The target was the PRD domain of the transcription antiterminator LacT from Lacticaseibacillus casei.

Target sequence: NIPIDVVTTTYEIIDVAQKQYRLKVLDYIYITLSDHIYEAYKRYQAGTYQETMVPDFHIQYPAEYAVAKQALQIIATNLGVQFPQSEIKNLALHFINASGEDDGE

Starting antibody Fv, numbered sequentially along each chain: VH: QVQLQQSGPRLVRPSQTLSLTCAISGDSVSSTSSIWSWIRQSPSRGLEWLGRTYYSSKWYNDYAVSVKSRITVNPDTSRNQFTLQLNSVTPEDTALYYCARASTDRFSGPGAFDYWGQGTLVTVSS VL: QSALTQPASVSGSPGQSITISCTGTSSGIISFKLLSWYQQHPDKAPKVLLYEVSKRPSGVSSRFSGSKSGNTASLTISGLQAEDQADYHCSSVDISLGFVFGGGTKLTVL

Predicted complex (target, then binder):
């Protein structure tokens, strides 16, 4: 099970995405993002955290990257973990994957 | 129409540097709407993305982890081309190498490679 | 051990429809926003058929369509023609590996 502080941190990040950045996100992100943050947290604490392989998509997805950058700060504040800057790419990909924006196109 | 023309040697010795060039016509290597990649294909590993370069206020690079310590992809704006350099090659680097373009427009398939070069078969052998 | 699994081969007769699957691993989340399909004839470079699962670039026949379900994307070729005989590759972005291609599927038109 995922710790309550990881769950509330995830909900705070998604709230920022929706309210501050007006992103439309699909509900499965609550599960996928909380799982990701918890797994990344465990690897970081164990000294086995590995740098991302995800290519940079900030040009195509600037809002998702802005959310991810703010998410790193929220995680540091709430969970006491300073993930490397490359983690922004992983977090952004969760929002890219869960986007509801292209459904009405 | 965008066209990509590849050049470079077909035989490289182990431990040396593999260098390939992709000349661009119908687009600019510095176009803010285009991303320039190298992809290779071998029977054992199939298609494998290696790295890319693109311009957005400055030059950016992304590299595949499998080659990150050995690869450089550079633009050449004066000749409207971009290059691949892969250091310290082994026979496992034997492959058909392609250059390819992708769009920066997220509604045009930002993860899709819409124009490809003709391919260059590079053999790494003694 | 690709992050994207495709059948090694499929076959069909002219006029039939066939479907090729592209499935992510249970440990990886496949990106449908970044998922593309390519056709590759012998001795030719790949040519993009679809992006974002189901969107067709200009000039690609409507006989090529795409869909998704669960952690699987599917390419469907309707009204199969002899010139459809080729290799078909899917690609996406995996959170652990970055850009990935499926192992490819050889389509034989009988």
């Amino acid at each position: 099970n995922i710790p309550i502080d990881v769950v509330t941190t995830t909900y705070e990040i998604i709230d920022v995405a929706q309210k501050q950045y007006r992103l439309k996100v699909l509900d499965y992100i609550y599960i996928t993002l909380s799982d990701h943050i918890y797994e990344a947290y465990k690897r970081y604490q164990a000294g086995t955290y590995q740098e991302t392989m995800v290519p940079d998509f900030h040009i195509q997805y600037p809002a998702e990257y802005a959310v991810a950058k703010q998410a790193l700060q929220i995680i540091a504040t709430n969970l006491g973990v300073q993930f490397p800057q490359s983690e922004i790419k992983n977090l952004a990909l969760h929002f890219i994957n869960a986007s509801g924006e292209d459904d009405g196109e | 129409q965008v066209q990509l023309q590849q050049s470079g040697p077909r035989l490289v010795r182990p431990s040396q540097t593999l260098s390939l060039t992709c000349a661009i016509s119908g687009d600019s290597v510095s176009s803010t709407s285009s991303i320039w990649s190298w992809i290779r294909q071998s029977p054992s590993r199939g298609l494998e993305w290696l790295g890319r370069t693109y311009y957005s206020s400055k030059w950016y690079n992304d590299y595949a982890v499998s080659v990150k310590s050995r690869i450089t992809v550079n633009p050449d704006t004066s000749r409207n081309q971009f290059t691949l350099q892969l250091n310290s090659v082994t026979p496992e680097d034997t492959a058909l190498y392609y250059c390819a373009r992708a769009s920066t427009d997220r509604f045009s398939g930002p993860g899709a490679f819409d124009y490809w070069g003709q391919g260059t078969l590079v053999t790494v052998s003694s | 051990q690709s992050a994207l699994t495709q059948p090694a081969s499929v076959s069909g007769s002219p006029g039939q429809s066939i479907t090729i699957s592209c499935t992510g691993t249970s440990s990886g989340i496949i990106s449908f926003k970044l998922l593309s399909w390519y056709q590759q004839h012998p001795d030719k470079a790949p040519k993009v058929l679809l992006y974002e699962v189901s969107k067709r670039p200009s000039g690609v026949s409507s006989r090529f369509s795409g869909s998704k379900s669960g952690n699987t994307a599917s390419l469907t070729i309707s009204g199969l023609q002899a010139e459809d005989q080729a290799d078909y590759h899917c690609s996406s972005v995996d959170i652990s590996l970055g850009f990935v291609f499926g192992g490819g599927t050889k389509l034989t038109v009988l």

All structures and outcomes here were model predictions, untested by experiment.

## Candidate 1: H:Arg52

Changing H:arginine 52 to glutamine was predicted to be harmless, though no improvement, so the start remained the running best. This heavy-chain residue lost its hydrogen bond to the backbone of target Asp56. H:Tyr54 picked up a bond to that same residue, which may have compensated.

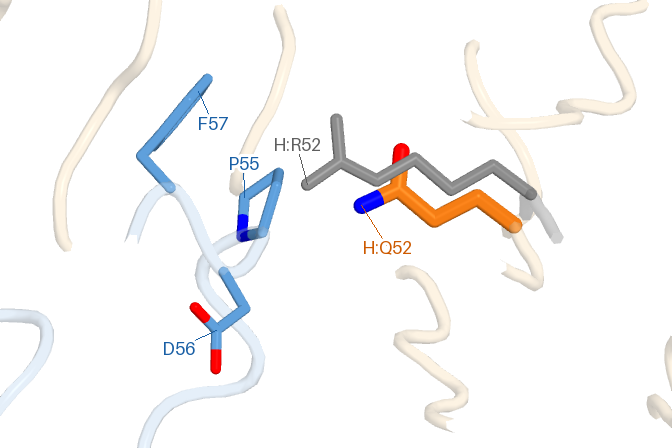
H:arginine 52 to glutamine beside target Pro55, Asp56 and Phe57, with the old side chain gray, the new orange and the target blue. Here and below, any dashes link polar atoms that lie close in one sampled model; the description keeps to bonds found in a majority of the models.

## Candidate 2: L:Phe99

With L:phenylalanine 99 to leucine, the modelled interaction got slightly stronger, and this light-chain change was kept. The ring had rested against target Pro55 and Phe57, whereas leucine only grazed Pro55. The gain may have come from neighbours, as H:Trp49 now met target Pro55 and L:Val93 reached target Leu93.

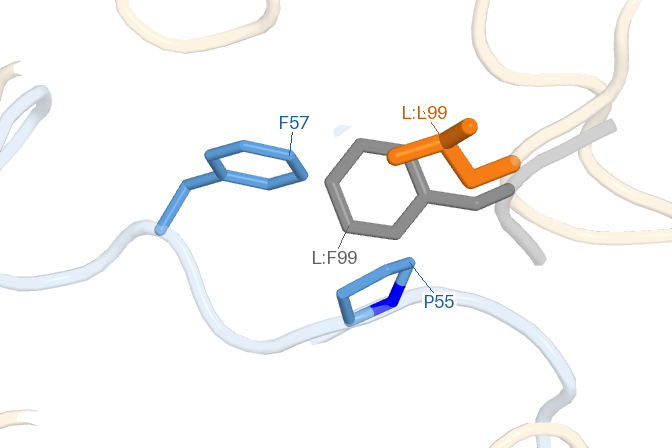
L:phenylalanine 99 to leucine beside target Pro55 and Phe57.

## Candidate 3: L:Lys33

Changing L:lysine 33 to asparagine was predicted to be very harmful and was dropped. Lysine had leaned on target Ile96. Asparagine kept that contact and added hydrogen bonds to the target backbone at Ile96, Asn97 and Ser99. Losing the positive charge, or H:Pro110's contact with target Tyr61, may have outweighed those bonds.

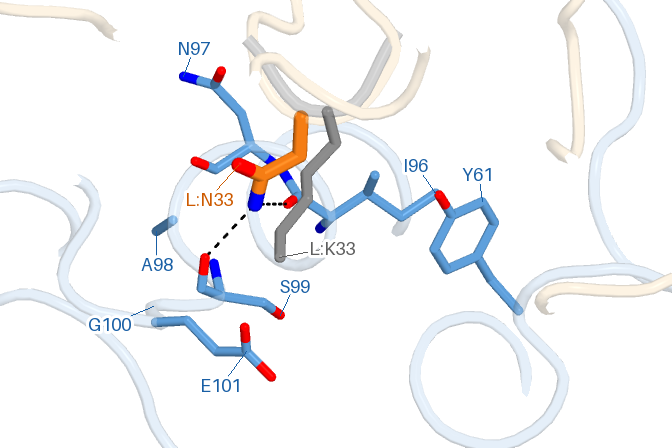
L:lysine 33 to asparagine near target Tyr61, Ile96, Asn97 and Ser99.

## Candidate 4: H:Ser56, H:Tyr60 and L:Gly98

This candidate combined H:serine 56 to tyrosine, H:tyrosine 60 to histidine and L:glycine 98 to methionine. It was predicted to bind far worse and was discarded. H:Ser56 had touched target Ile59, H:Tyr60 target His58, and L:Gly98 had brushed target Met53 and Val54. No reliable binding geometry emerged, and no single change could be blamed.

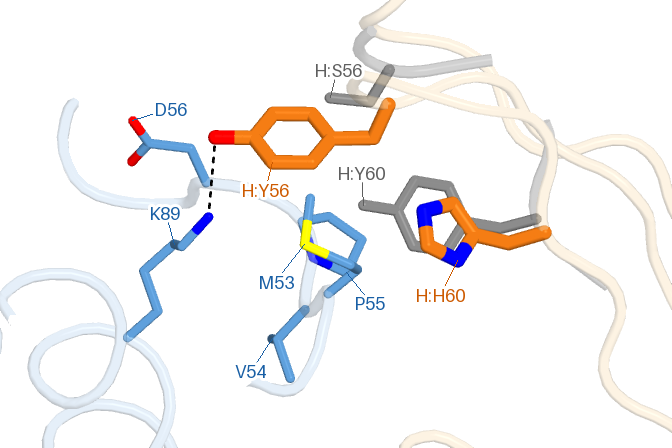
H:serine 56 to tyrosine and H:tyrosine 60 to histidine near target Met53 through Asp56, with the old binder overlaid on the new pose.

## Candidate 5: L:Gly98

The candidate with L:glycine 98 to isoleucine was far inferior by the score, so glycine stayed. Isoleucine found no lasting contact where glycine had skimmed target Met53 and Val54. The binder shifted, and H:Arg52 lost its bond to target Asp56. Perhaps the loop needed glycine's small size or backbone freedom.

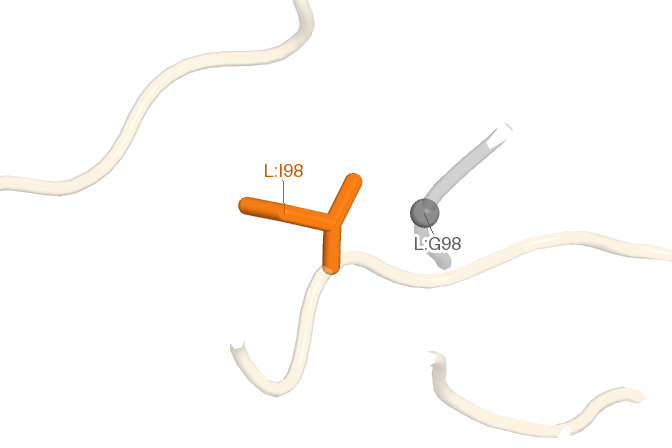
L:glycine 98 to isoleucine, with the old binder overlaid on the new pose and no target residue close enough to draw.

## Candidate 6: L:Gly98

Changing L:glycine 98 to arginine made the modelled interaction much weaker and was rejected. The binder could no longer be placed with confidence. A long, charged residue had now failed alongside a branched, nonpolar one, suggesting a problem of space or loop shape.

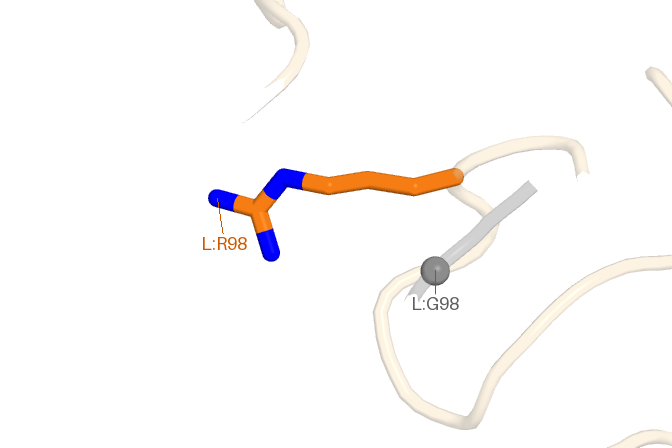
L:glycine 98 to arginine, with the old binder overlaid on the new pose and no target residue within drawing range.

## Candidate 7: L:Lys33

With L:lysine 33 to aspartate, the design was predicted to bind much worse, and lysine stayed. No dependable pose remained to interpret. Both replacements had removed a positive charge and shortened the side chain that lay against target Ile96, so either property might have mattered.

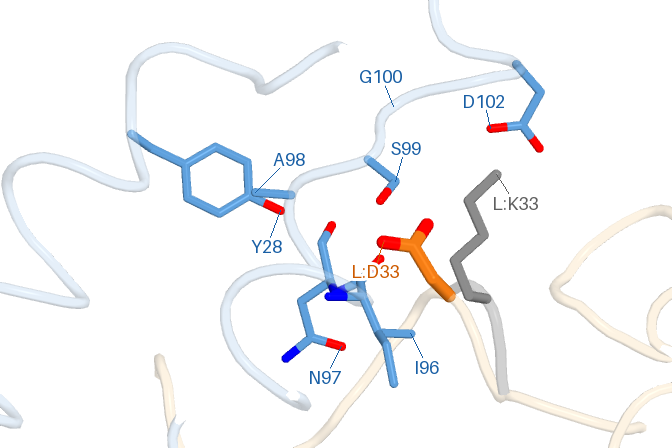
L:lysine 33 to aspartate near target Ile96, Asn97 and Asp102.

## Candidate 8: L:Ser54

Changing L:serine 54 to asparagine was predicted to be neutral and was not carried forward. Neither residue held a steady contact with the target. Salt bridges appeared elsewhere, from H:Arg106 to target Glu101 and from L:Lys55 to target Asp103, without evident benefit.

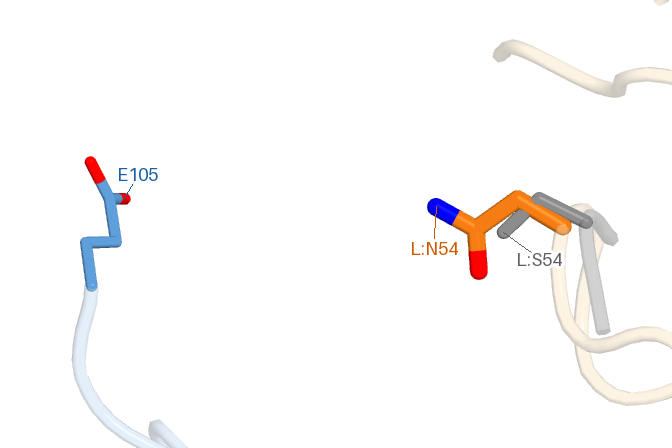
L:serine 54 to asparagine near target Glu105.

## Candidate 9: L:Lys33 and L:Val93

Pairing L:lysine 33 to aspartate with L:valine 93 to isoleucine was predicted to be very harmful, and neither was kept. Valine had nestled against target Phe57 and Leu93, but the new arrangement was too uncertain to read. Aspartate alone had already caused a large loss, so this said little about isoleucine.

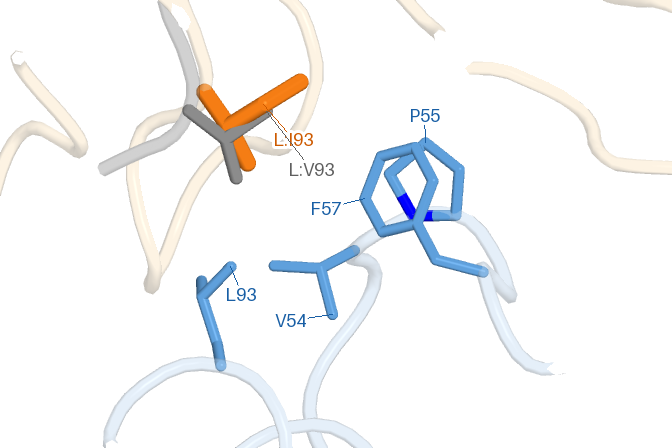
L:valine 93 to isoleucine among target Val54, Pro55, Phe57 and Leu93.

## Candidate 10: H:Arg106

After H:arginine 106 to lysine, the modelled interaction was about as strong, and the running best stood. Arginine had lain along target Gln60 and Tyr61 and formed a salt bridge with Glu64. Lysine lost the bridge and scarcely reached the other two. New hydrogen bonds, including one from H:Ser56 to target His58, may have offset this.

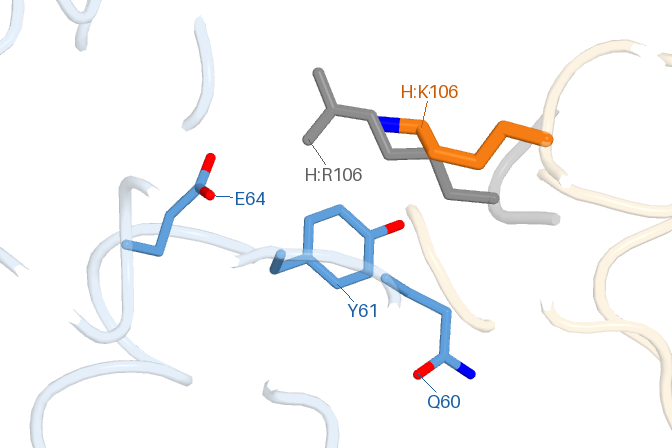
H:arginine 106 to lysine beside target Gln60, Tyr61 and Glu64.

## Candidate 11: H:Pro110 and L:Gly98

Combining H:proline 110 to threonine with L:glycine 98 to tyrosine gave a candidate far inferior by the score, and it was set aside. Proline had sat against target Gln60 and Tyr61, and no trustworthy pose survived. Losing the glycine could have sufficed, leaving threonine's effect unknown.

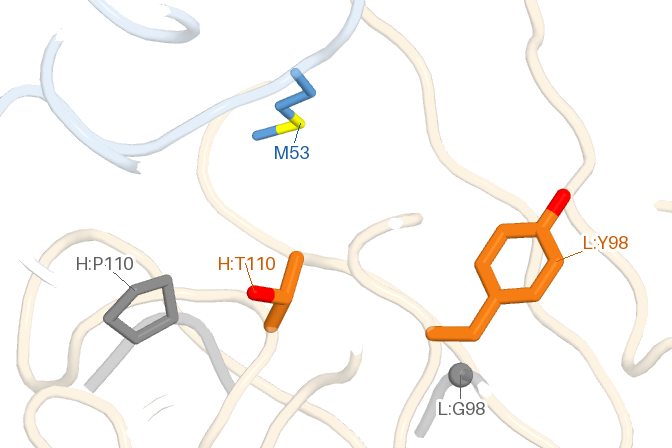
H:proline 110 to threonine and L:glycine 98 to tyrosine near target Met53, with the old binder overlaid on the new pose.

## Candidate 12: L:Val53 and L:Leu99

With L:valine 53 to leucine and L:leucine 99 to tryptophan, the design was predicted to bind better and became the running best. Position L:53 made no steady target contact before or after. Tryptophan covered target Pro55 and Phe57, where leucine had only grazed Pro55. Its broad ring plausibly suited this nonpolar patch, but it was never tried alone, and phenylalanine had slightly trailed leucine despite touching both residues.

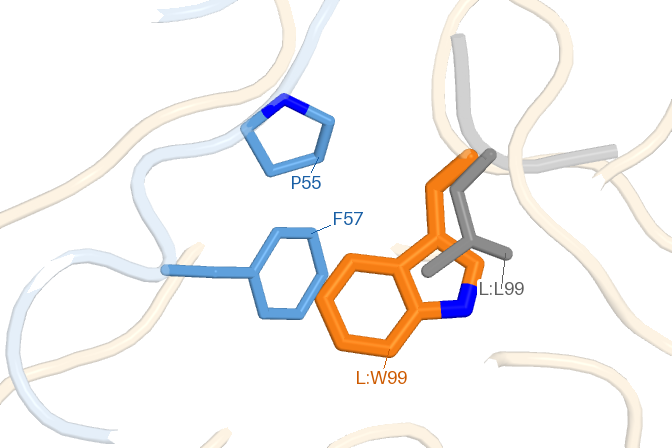
L:leucine 99 to tryptophan beside target Pro55 and Phe57.

## Candidate 13: H:Tyr54 and L:Ile29

Together, H:tyrosine 54 to glutamine and L:isoleucine 29 to tyrosine were predicted to make little difference, and the running best was unchanged. Isoleucine had hardly reached target Thr32, while L:Tyr29 pressed against target Thr32 and His94 and hydrogen-bonded to Asp35. However, H:Gln54 loosened the contact with target Ile59, the binder shifted, and H:Arg52 lost its bond to target Asp56. Gains and losses seemed to cancel.

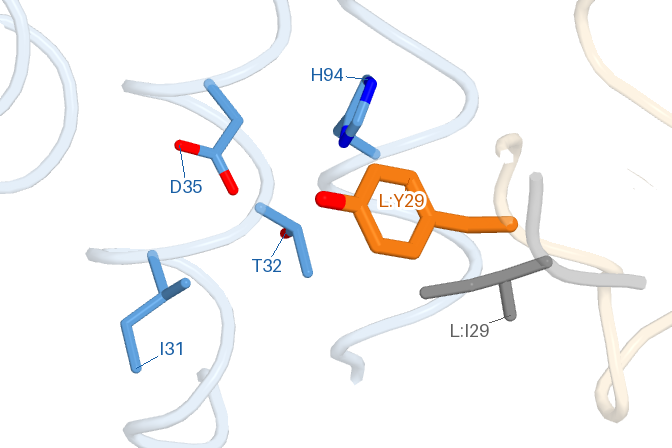
L:isoleucine 29 to tyrosine near target Thr32, Asp35 and His94.

## Candidate 14: H:Pro110 and L:Leu34

Changing H:proline 110 to tyrosine and L:leucine 34 to aspartate made the modelled interaction far weaker, and both were dropped. Proline had contacted target Gln60 and Tyr61, and leucine target Phe57. Crowding, or a charge beside that nonpolar ring, could have been responsible, but the new pose was too uncertain to tell.

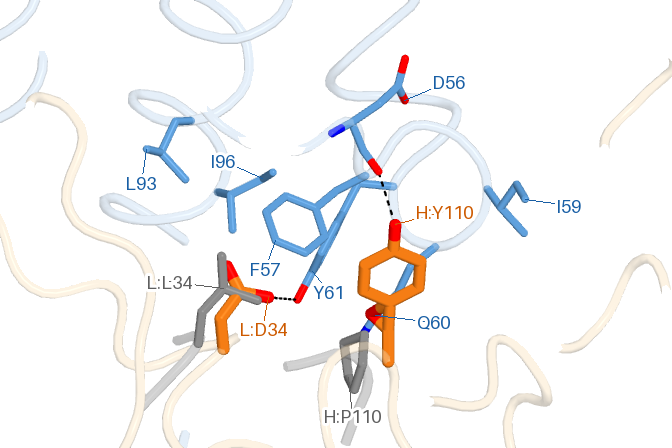
H:proline 110 to tyrosine and L:leucine 34 to aspartate around target Phe57, Gln60 and Tyr61.

## Candidate 15: H:Tyr54, H:Ala102 and L:Ile29

This candidate joined H:tyrosine 54 to glutamine, H:alanine 102 to glutamate and L:isoleucine 29 to tyrosine. It was predicted to bind better, and all three were kept. H:Gln54 preserved the contact with target Ile59 and added a hydrogen bond to target Gln60, while L:Tyr29 settled against target Thr32.

Only the glutamate distinguished this from candidate 13, so it made the difference in this combination. Yet it merely brushed target Phe57, where alanine had made no steady contact. Its effect was probably indirect, perhaps through holding the pose in place.

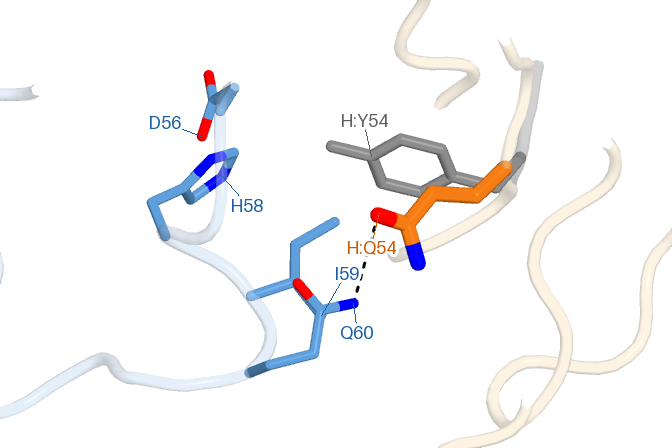
H:tyrosine 54 to glutamine beside target Asp56, His58, Ile59 and Gln60.

## What the predictions favored

Candidate 15 was the best overall and was predicted to bind far better than the start. It carried H:Gln54, H:Glu102, L:Tyr29, L:Leu53 and L:Trp99.

Final sequence: VH: QVQLQQSGPRLVRPSQTLSLTCAISGDSVSSTSSIWSWIRQSPSRGLEWLGRTQYSSKWYNDYAVSVKSRITVNPDTSRNQFTLQLNSVTPEDTALYYCARESTDRFSGPGAFDYWGQGTLVTVSS VL: QSALTQPASVSGSPGQSITISCTGTSSGYISFKLLSWYQQHPDKAPKVLLYELSKRPSGVSSRFSGSKSGNTASLTISGLQAEDQADYHCSSVDISLGWVFGGGTKLTVL

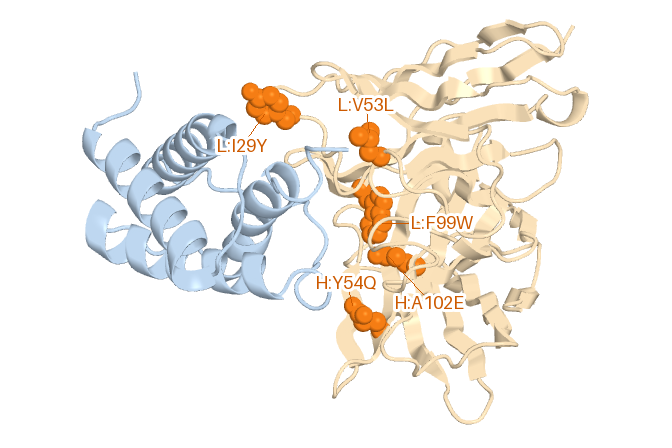
The final complex, with the target pale blue, the binder pale orange and side chains that differ from the start as orange spheres.

The predictions favored nonpolar side chains around target Pro55, Phe57, Tyr61, Leu93 and Ile96, supplied by L:Trp99, L:Leu34, L:Val93, L:Ile95, H:Trp49 and H:Pro110. Alongside them, H:Tyr60 covered target His58 and Ile59, and L:Tyr29 met target Thr32.

Polar partners completed the interface. H:Arg52 and H:Asp62 bonded to the backbone of target Asp56, L:Ser31 to target Asn97, and H:Gln54, in the company of H:Glu102, to target Gln60. L:Lys33 and L:Lys55 supplied positive charge opposite target Asp102.

The clearest things to avoid were a larger residue in place of L:Gly98 and a short neutral or acidic one in place of L:Lys33. Replacing H:Pro110 or L:Leu34 looked risky, though neither was changed alone. Extra hydrogen bonds and salt bridges were not enough in themselves, and the favored designs added contacts while preserving the pose.